The starting design was a nanobody modelled against an N-acetyltransferase from Rhodobacterales, with its CDR3 lying along a target helix and its CDR1 and CDR2 gathered at that helix's end. Every structure and every effect on binding described here came from a prediction model's assessment of the interface, not from measurement.

Target sequence: MKCQIDYADPTHPQITELLRQSHNLMDELFPDETNNYLEIEALLDKAVHFFAAQDINGKYVGCGAFVLFSDYAEIKSMFVDPNYRGKRIGDALLVHMLGTMADNSVPVVRLETGTLLKSALNLYRKHGFQYCDAFAHYTENNYSVFMEKKLII

Starting nanobody: EVQLLESGGGEVQPGGSLRLSCAASGFTFSNYGMHWYRQAPGKQREWVSTINVRGIPDYASSVKGRFTISRDNAKNTLYLQMSSLRAEDTAVYYCAKYHVDYEEPKLSLYWGQGTLVTVKP

Here is the predicted structure of the unmutated complex.
């Protein structure tokens, strides 16, 4: 499916609905204390690069973000509308963000995701992410998977 | 259409200096990190230097202290000032930028045609 990916406003009503669906899914699948998703106010921080995918009619059908730290970036808030799954929108969002991170000289990309989110795990492995230990403030637990990719040679 | 056109290559004695230029067109130059790569005869292409969107440079250890990357966003031009040249610096030098291909999808490099630098023994 052809879509357009660009920086987006996480407070846009269609995007807040995508984020709400993502958060509800996380809440249903994982204990509250293991959920690490960002609230909308946190997505407005200047270190956060937030993107969304639009279909040909301008409808927002997916989103994703990364947070810049001094020596790596962390992917957050990846979600695709369930009705638009299987159309490689997640791949397009990820590769767009990898390009933006590369243009910012990000050497390593990291993420935390849930063990039950098999399509997300498959997406990241397909794009060369490898399992790693918990990083930064995260601790190991039975519900979280941590992955990383060296972005620059 | 994206174009990257390198110039400034030539022959130089060991210890000499050259300045390479890369004229860019067909994209918003200031939105992209820019890179120099080189390929010596019979070798794989290797990274030389990067300057990111914020103007912060980085260098391969083999050239650090001898090469200086810079950019002029007003002229859409990337530069590589090379000093203290050695025989092992002999290569075709390429200007490059990242390109996102949404149809594969993948992140790849778009290359210029290259400019030859020869350091005479």
């Amino acid at each position: 499916m052809k879509c357009q990916i660009d920086y987006a406003d996480p407070t846009h009503p269609q995007i807040t609905e995508l984020l709400r669906q993502s958060h509800n899914l996380m809440d249903e699948l994982f204990p509250d204390e293991t959920n690490n998703y960002l609230e909308i106010e946190a997505l407005l921080d200047k270190a956060v690069h937030f993107f969304a995918a639009q279909d040909i009619n301008g409808k927002y059908v997916g989103c994703g973000a990364f947070v810049l730290f001094s020596d790596y970036a962390e992917i957050k808030s990846m979600f695709v509308d369930p009705n638009y799954r299987g159309k490689r929108i997640g791949d397009a969002l990820l590769v767009h963000m990898l390009g933006t991170m590369a243009d910012n000289s990000v050497p390593v990309v990291r993420l935390e995701t849930g063990t039950l989110l098999k399509s997300a795990l498959n997406l990241y492995r397909k794009h060369g992410f490898q399992y790693c230990d918990a990083f930064a403030h995260y601790t190991e637990n039975n519900y979280s998977v941590f992955m990383e990719k060296k972005l620059i040679i | 259409e994206v174009q990257l056109l390198e110039s400034g290559g030539g022959e130089v004695q060991p210890g000499g200096s050259l300045r390479l230029s890369c004229a860019a067109s067909g994209f918003t130059f200031s939105n992209y990190g820019m890179h120099w790569y080189r390929q010596a005869p019979g070798k794989q292409r290797e990274w030389v230097s990067t300057i990111n969107v914020r103007g912060i440079p980085d260098y391969a250890s083999s050239v650090k202290g001898r090469f200086t990357i810079s950019r002029d966003n007003a002229k859409n031009t990337l530069y590589l000032q090379m000093s203290s040249l050695r025989a092992e610096d002999t290569a075709v030098y390429y200007c490059a930028k990242y390109h996102v291909d949404y149809e594969e999808p993948k992140l790849s490099l778009y290359w210029g045609q290259g400019t030859l630098v020869t350091v005479k023994p």

Residues are numbered sequentially along each chain. In CDR3, Y98, V100, Y102, P105 and L107 covered the target helix from D91 to A102, while the backbone of E103 and E104 hydrogen-bonded to target R88. Binder Y32, G33 and V53 met target D103, and binder N52 rested against target N104 and S105.

The first mutant, G33->A, V53->R and K106->E, was predicted to diminish binding sharply. No reliable complex emerged. Binder G33 and V53 had both made backbone hydrogen bonds to target D103, a close approach that larger side chains may have obstructed.

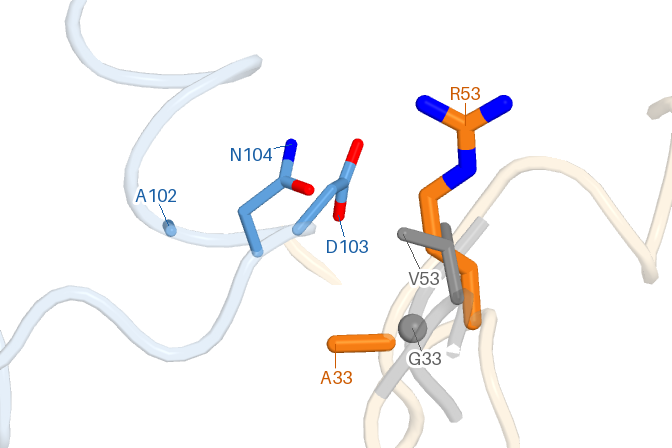
V53->R and G33->A are shown near target A102, D103 and N104, with old side chains gray, new ones orange and target residues blue. Only one of the repeated predictions is pictured each time, with dashes for its possible hydrogen bonds; the text goes by what most predictions agree on, which may be fewer bonds.

A mutant carrying Y32->N, T50->K and V100->M ranked far worse than the starting design and found no clear position on the target. Binder Y32 had rested on target D103, T50 had brushed target S105, and V100 had sat against target V95. Losing the aromatic ring, or fitting longer side chains at 50 and 100, may have disturbed these contacts.

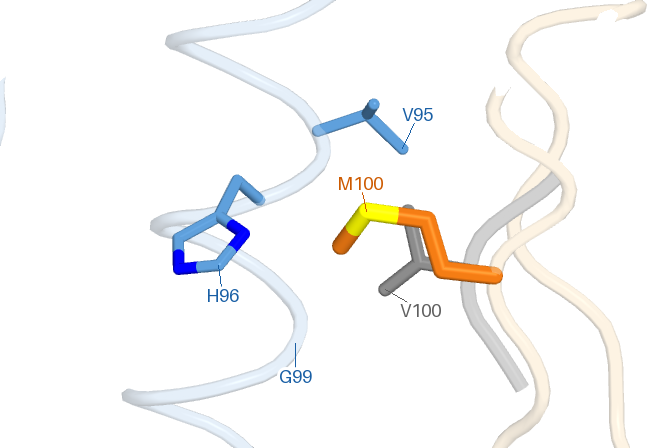
V100->M is overlaid on the earlier pose, near target V95, H96 and G99.

With N31->S in CDR1 and K106->E in CDR3, predicted affinity increased. S31 gave up a faint contact with target D103, and E106 only grazed target V95, as lysine had. The gain may have been indirect: binder H35 now hydrogen-bonded to target D103, and binder W47 and T50 met target I152 and S105, although N52 and V53 in CDR2 lost contacts. Both substitutions were carried forward in the best design so far.

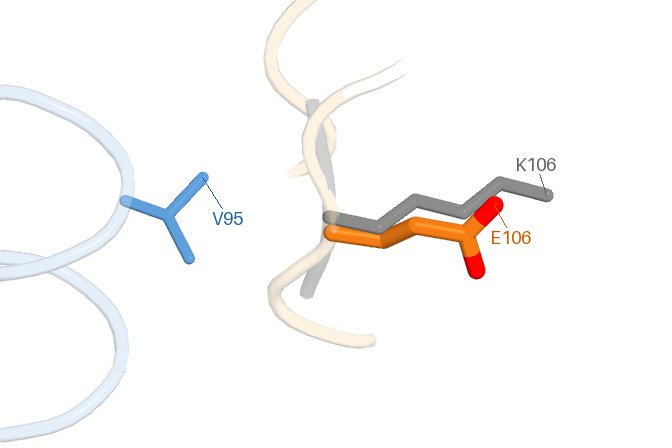
K106->E is shown beside target V95.

The CDR3 pair E104->R and E106->A was predicted to be tolerated, but brought no gain and was not kept. Reversing the charge at binder position 104 removed its salt bridge with target R88, which suggests that this pairing was dispensable. Alanine at 106 remained at the fringe of target V95.

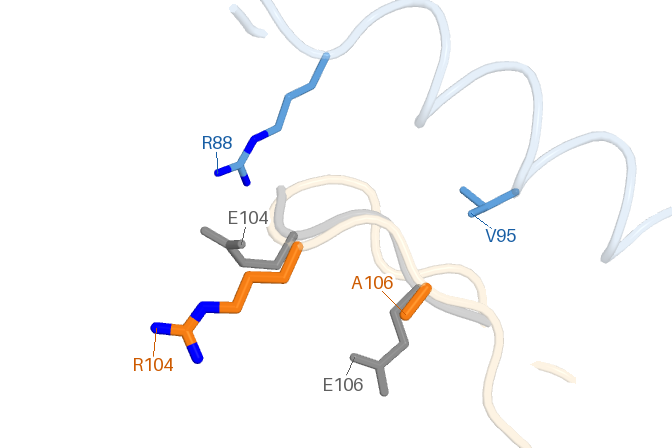
E104->R and E106->A are shown with target R88 and V95.

Combining G33->R, H35->N and Y98->K was predicted to be severely damaging. Binder G33 and H35 had hydrogen-bonded to target D103, and Y98 had lain against target A102. Positive charges might seem suited to an aspartate, but these long side chains may not have fitted. The mutant could not be placed with confidence, so the cause stayed uncertain.

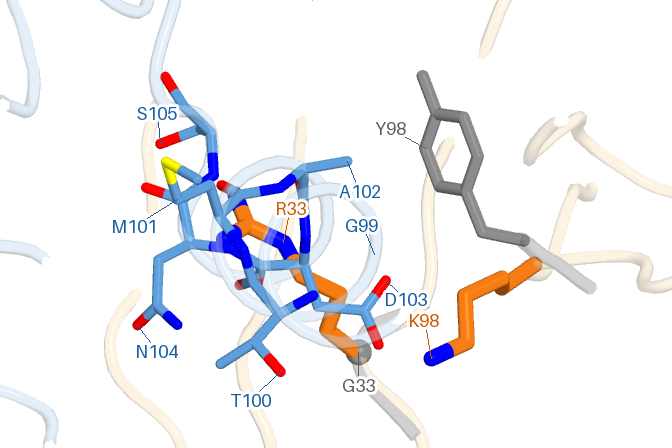
Y98->K and G33->R are overlaid on the earlier pose, along target G99 to S105.

A mutant bearing N52->H and V100->F ranked far worse and had no dependable pose. In CDR2, N52 had hydrogen-bonded to target N104, and in CDR3, V100 had sat against target V95. Either new ring could have crowded a site that suited a compact residue.

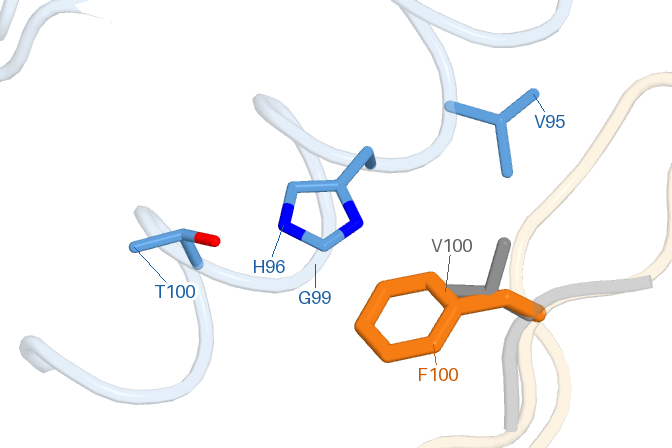
V100->F is shown near target V95, H96 and G99.

Y32->R in CDR1 with E103->Y in CDR3 was predicted to impair binding greatly. Arginine turned a marginal contact with target D103 into a salt bridge, while Y103, like the glutamate, only skimmed target K2 and R88. However, the contacts gained earlier by binder H35, W47 and T50 vanished as the original N52 and V53 contacts returned. An attractive local interaction can apparently come with a poorer overall fit.

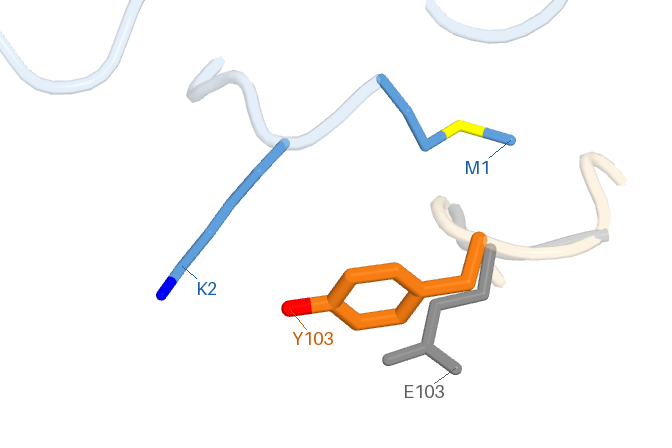
E103->Y is shown near target M1 and K2.

Predicted affinity decreased steeply with Y32->V, T50->Y and L107->D, and no convincing complex formed. Binder L107 had covered target L98 and G99, a nonpolar patch where a carboxylate would be costly to bury. Tyrosine may also have been too large where T50 of CDR2 had met target S105.

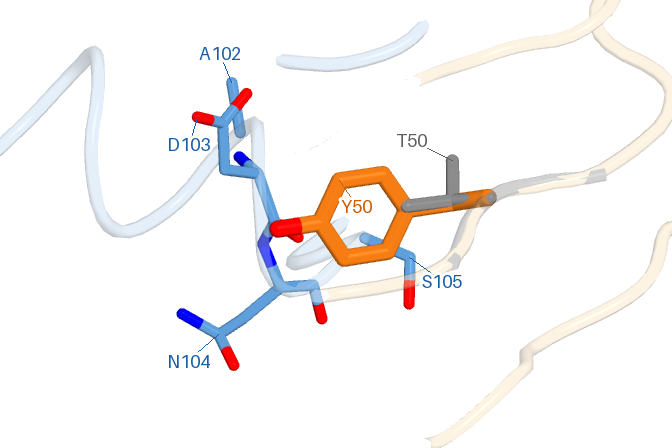
T50->Y is superimposed on the earlier pose, near target A102 to S105.

The CDR3 substitutions Y98->F and L107->I were predicted to diminish binding heavily. The original residues had contacted target A102, L98 and G99. Removing a hydroxyl and moving a branch point are modest changes, and without a trustworthy pose the contacts did not explain so large a loss.

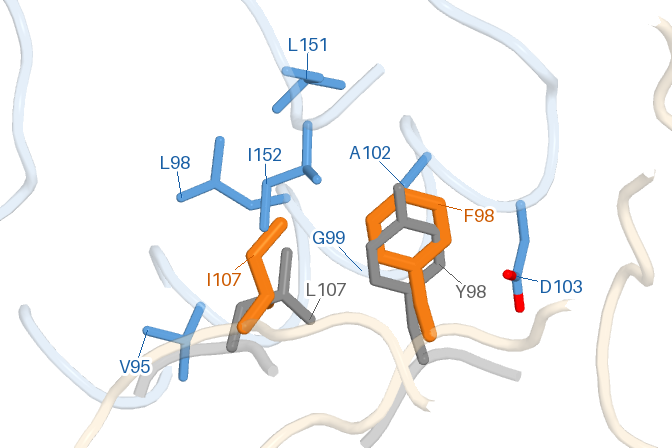
L107->I and Y98->F are shown with target L98, G99, A102 and I152.

Y98->T together with P105->T left predicted affinity about the same, and neither was retained. Binder T98 traded contact with target A102 for a hydrogen bond to target D103. Binder T105 kept only target D91 from proline's broad footprint on R88, D91, A92 and V95. The new hydrogen bond and shifted packing by binder Y102 may have offset the losses, which included the salt bridge to target R88.

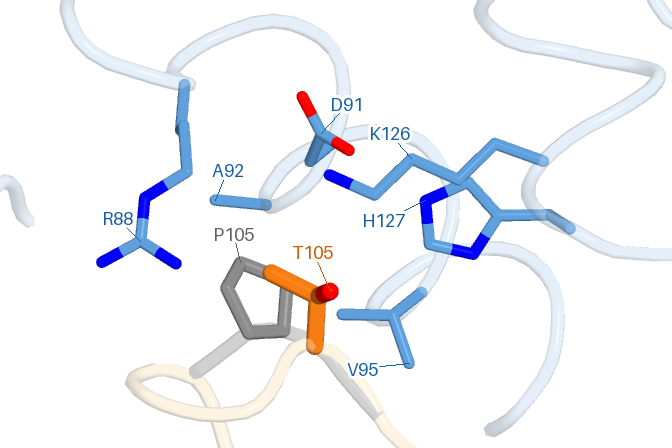
P105->T is shown among target R88, D91, A92 and V95.

The mutant with G33->L, N52->E and D58->Y ranked far below the best design so far. The replaced residues had hydrogen-bonded to target D103, N104 and S105, respectively. Added bulk, or a new negative charge near that aspartate, plausibly disrupted this polar region, though no reliable structure was available to show it.

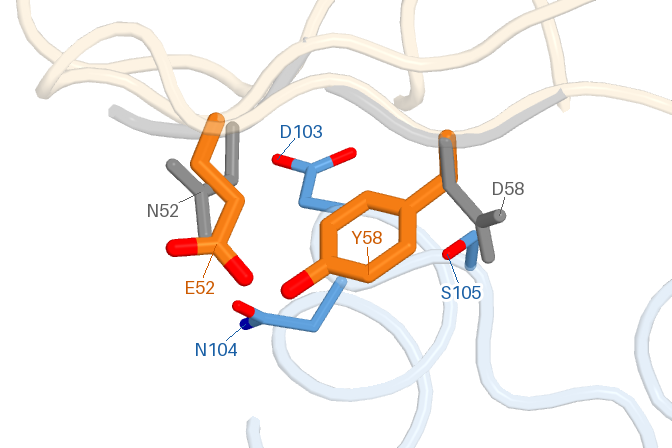
D58->Y and N52->E are laid over the earlier pose, beside target D103, N104 and S105.

G33->V plus Y102->D was predicted to be highly damaging, leaving the binder's position unresolved. In CDR3, Y102 had leaned on target I5 and H96 and hydrogen-bonded to the histidine, a reach that aspartate lacks. Valine may also have hindered the binder backbone's approach to target D103.

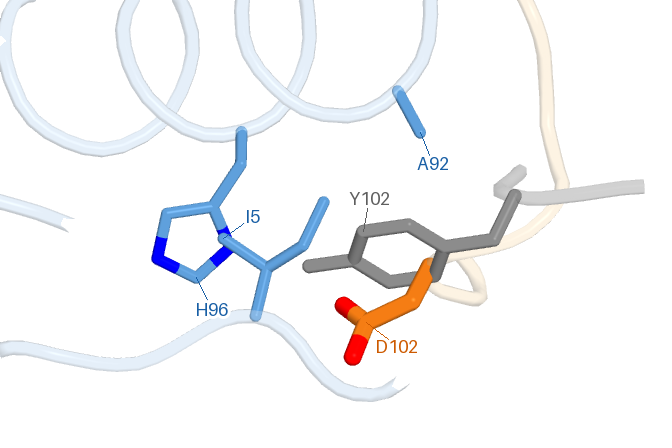
Y102->D is placed on the earlier pose, near target I5, A92 and H96.

After P105->Q and E106->D, predicted affinity decreased markedly. Glutamine hydrogen-bonded to target R88 but gave up proline's packing against target A92 and V95, and binder E104 lost its salt bridge. D106 stayed peripheral. The tolerated mutant containing P105->T had similar losses, so these contacts alone did not account for the drop.

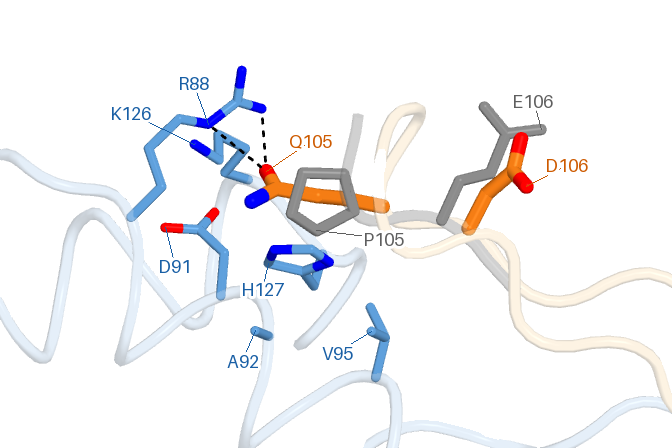
P105->Q and E106->D are shown with target R88, D91, A92 and V95.

Introducing Y98->R, E103->R and E106->N into CDR3 was predicted to impair binding severely, and gave no credible pose. Of the replaced residues, only Y98 had made a firm contact, with target A102. A charge at that site, or a more positive loop facing target K2 and R88, may have been unfavorable.

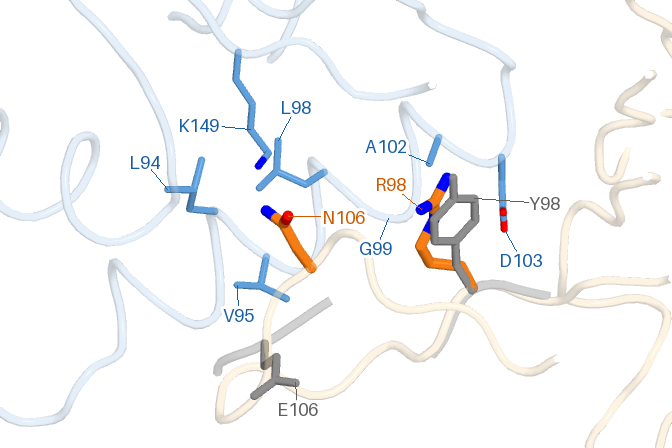
Y98->R and E106->N are overlaid on the earlier pose, near target V95, L98, A102 and D103.

F29->I, D58->N and L109->I were together predicted to boost binding. Neither position 29 in CDR1 nor 109 in CDR3 touched the target steadily, before or after, and N58 in CDR2 preserved the hydrogen bond to target S105. Framework W47 gained a backbone-to-backbone hydrogen bond with target I153, while binder H35 lost its bond to target D103 and binder L107 left target G99. A subtle repositioning may explain the benefit, but no single substitution could be credited. This became the best design so far.

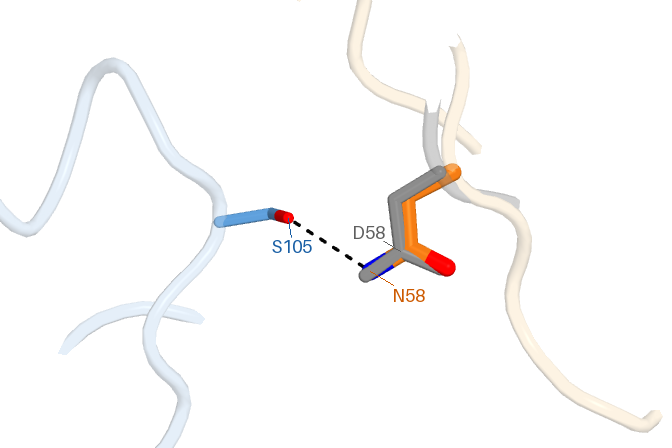
D58->N is shown beside target S105.

The combination of M34->L in CDR1, P57->I in CDR2 and the reversion I109->L ranked worse. None of these positions had a lasting target contact in either design. Yet binder W47 lost its hold on target S105, I152 and I153, while binder Y32 and N52 gained contacts with target D103 and S105. Residues outside the interface probably influenced how the nanobody sat.

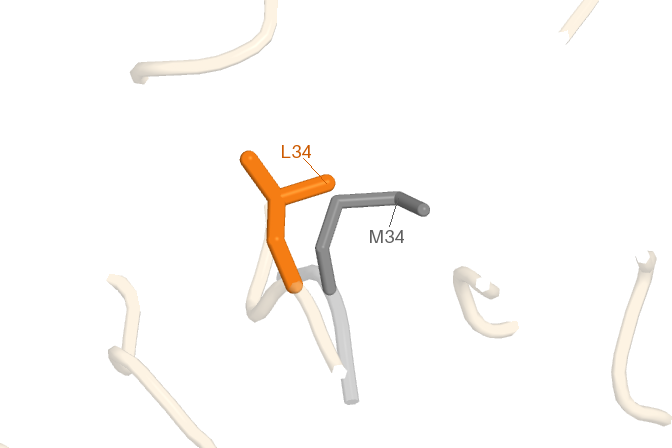
M34->L is shown with no target residue close enough to draw.

The best design overall carried F29->I, N31->S, D58->N, K106->E and L109->I. It ranked far better than the start and had a confidently predicted interface.

Final nanobody: EVQLLESGGGEVQPGGSLRLSCAASGFTISSYGMHWYRQAPGKQREWVSTINVRGIPNYASSVKGRFTISRDNAKNTLYLQMSSLRAEDTAVYYCAKYHVDYEEPELSIYWGQGTLVTVKP

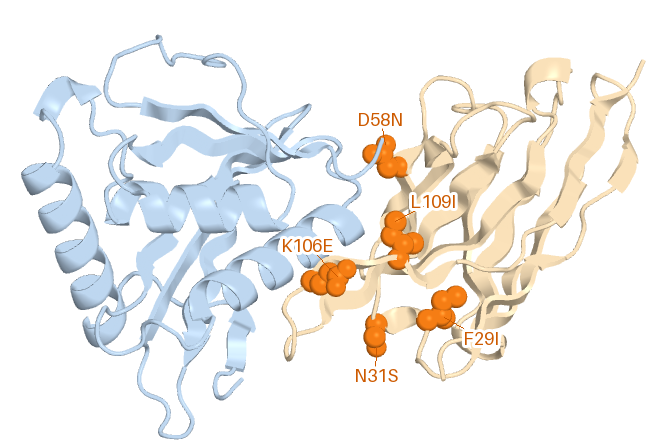
The whole final complex is shown with the target pale blue, the binder pale orange and side chains that differ from the start as orange spheres.

Against this target, the predictions favored a largely nonpolar CDR3 surface along the helix: compact V100 on target V95, leucine at 107 on target L98, proline at 105 across target R88 to V95, and tyrosine at 102 to pack against and hydrogen-bond with target H96. Binder Y98 covered target A102 and I152, although threonines at 98 and 105 were tolerated together. The salt bridge from binder E104 to target R88 appeared optional.

At the helix's end, they favored glycine at binder position 33 and small polar side chains at 50, 52 and 58 to meet target N104 and S105. Both improvements also coincided with new contacts between framework W47 and the target's tail, I152 and I153. The predictions disfavored mutants that added bulk at binder positions 33, 50, 52 or 100, put a positive charge at 98, or replaced Y102 or L107. Because substitutions were always tested in groups, each of these preferences remains an inference.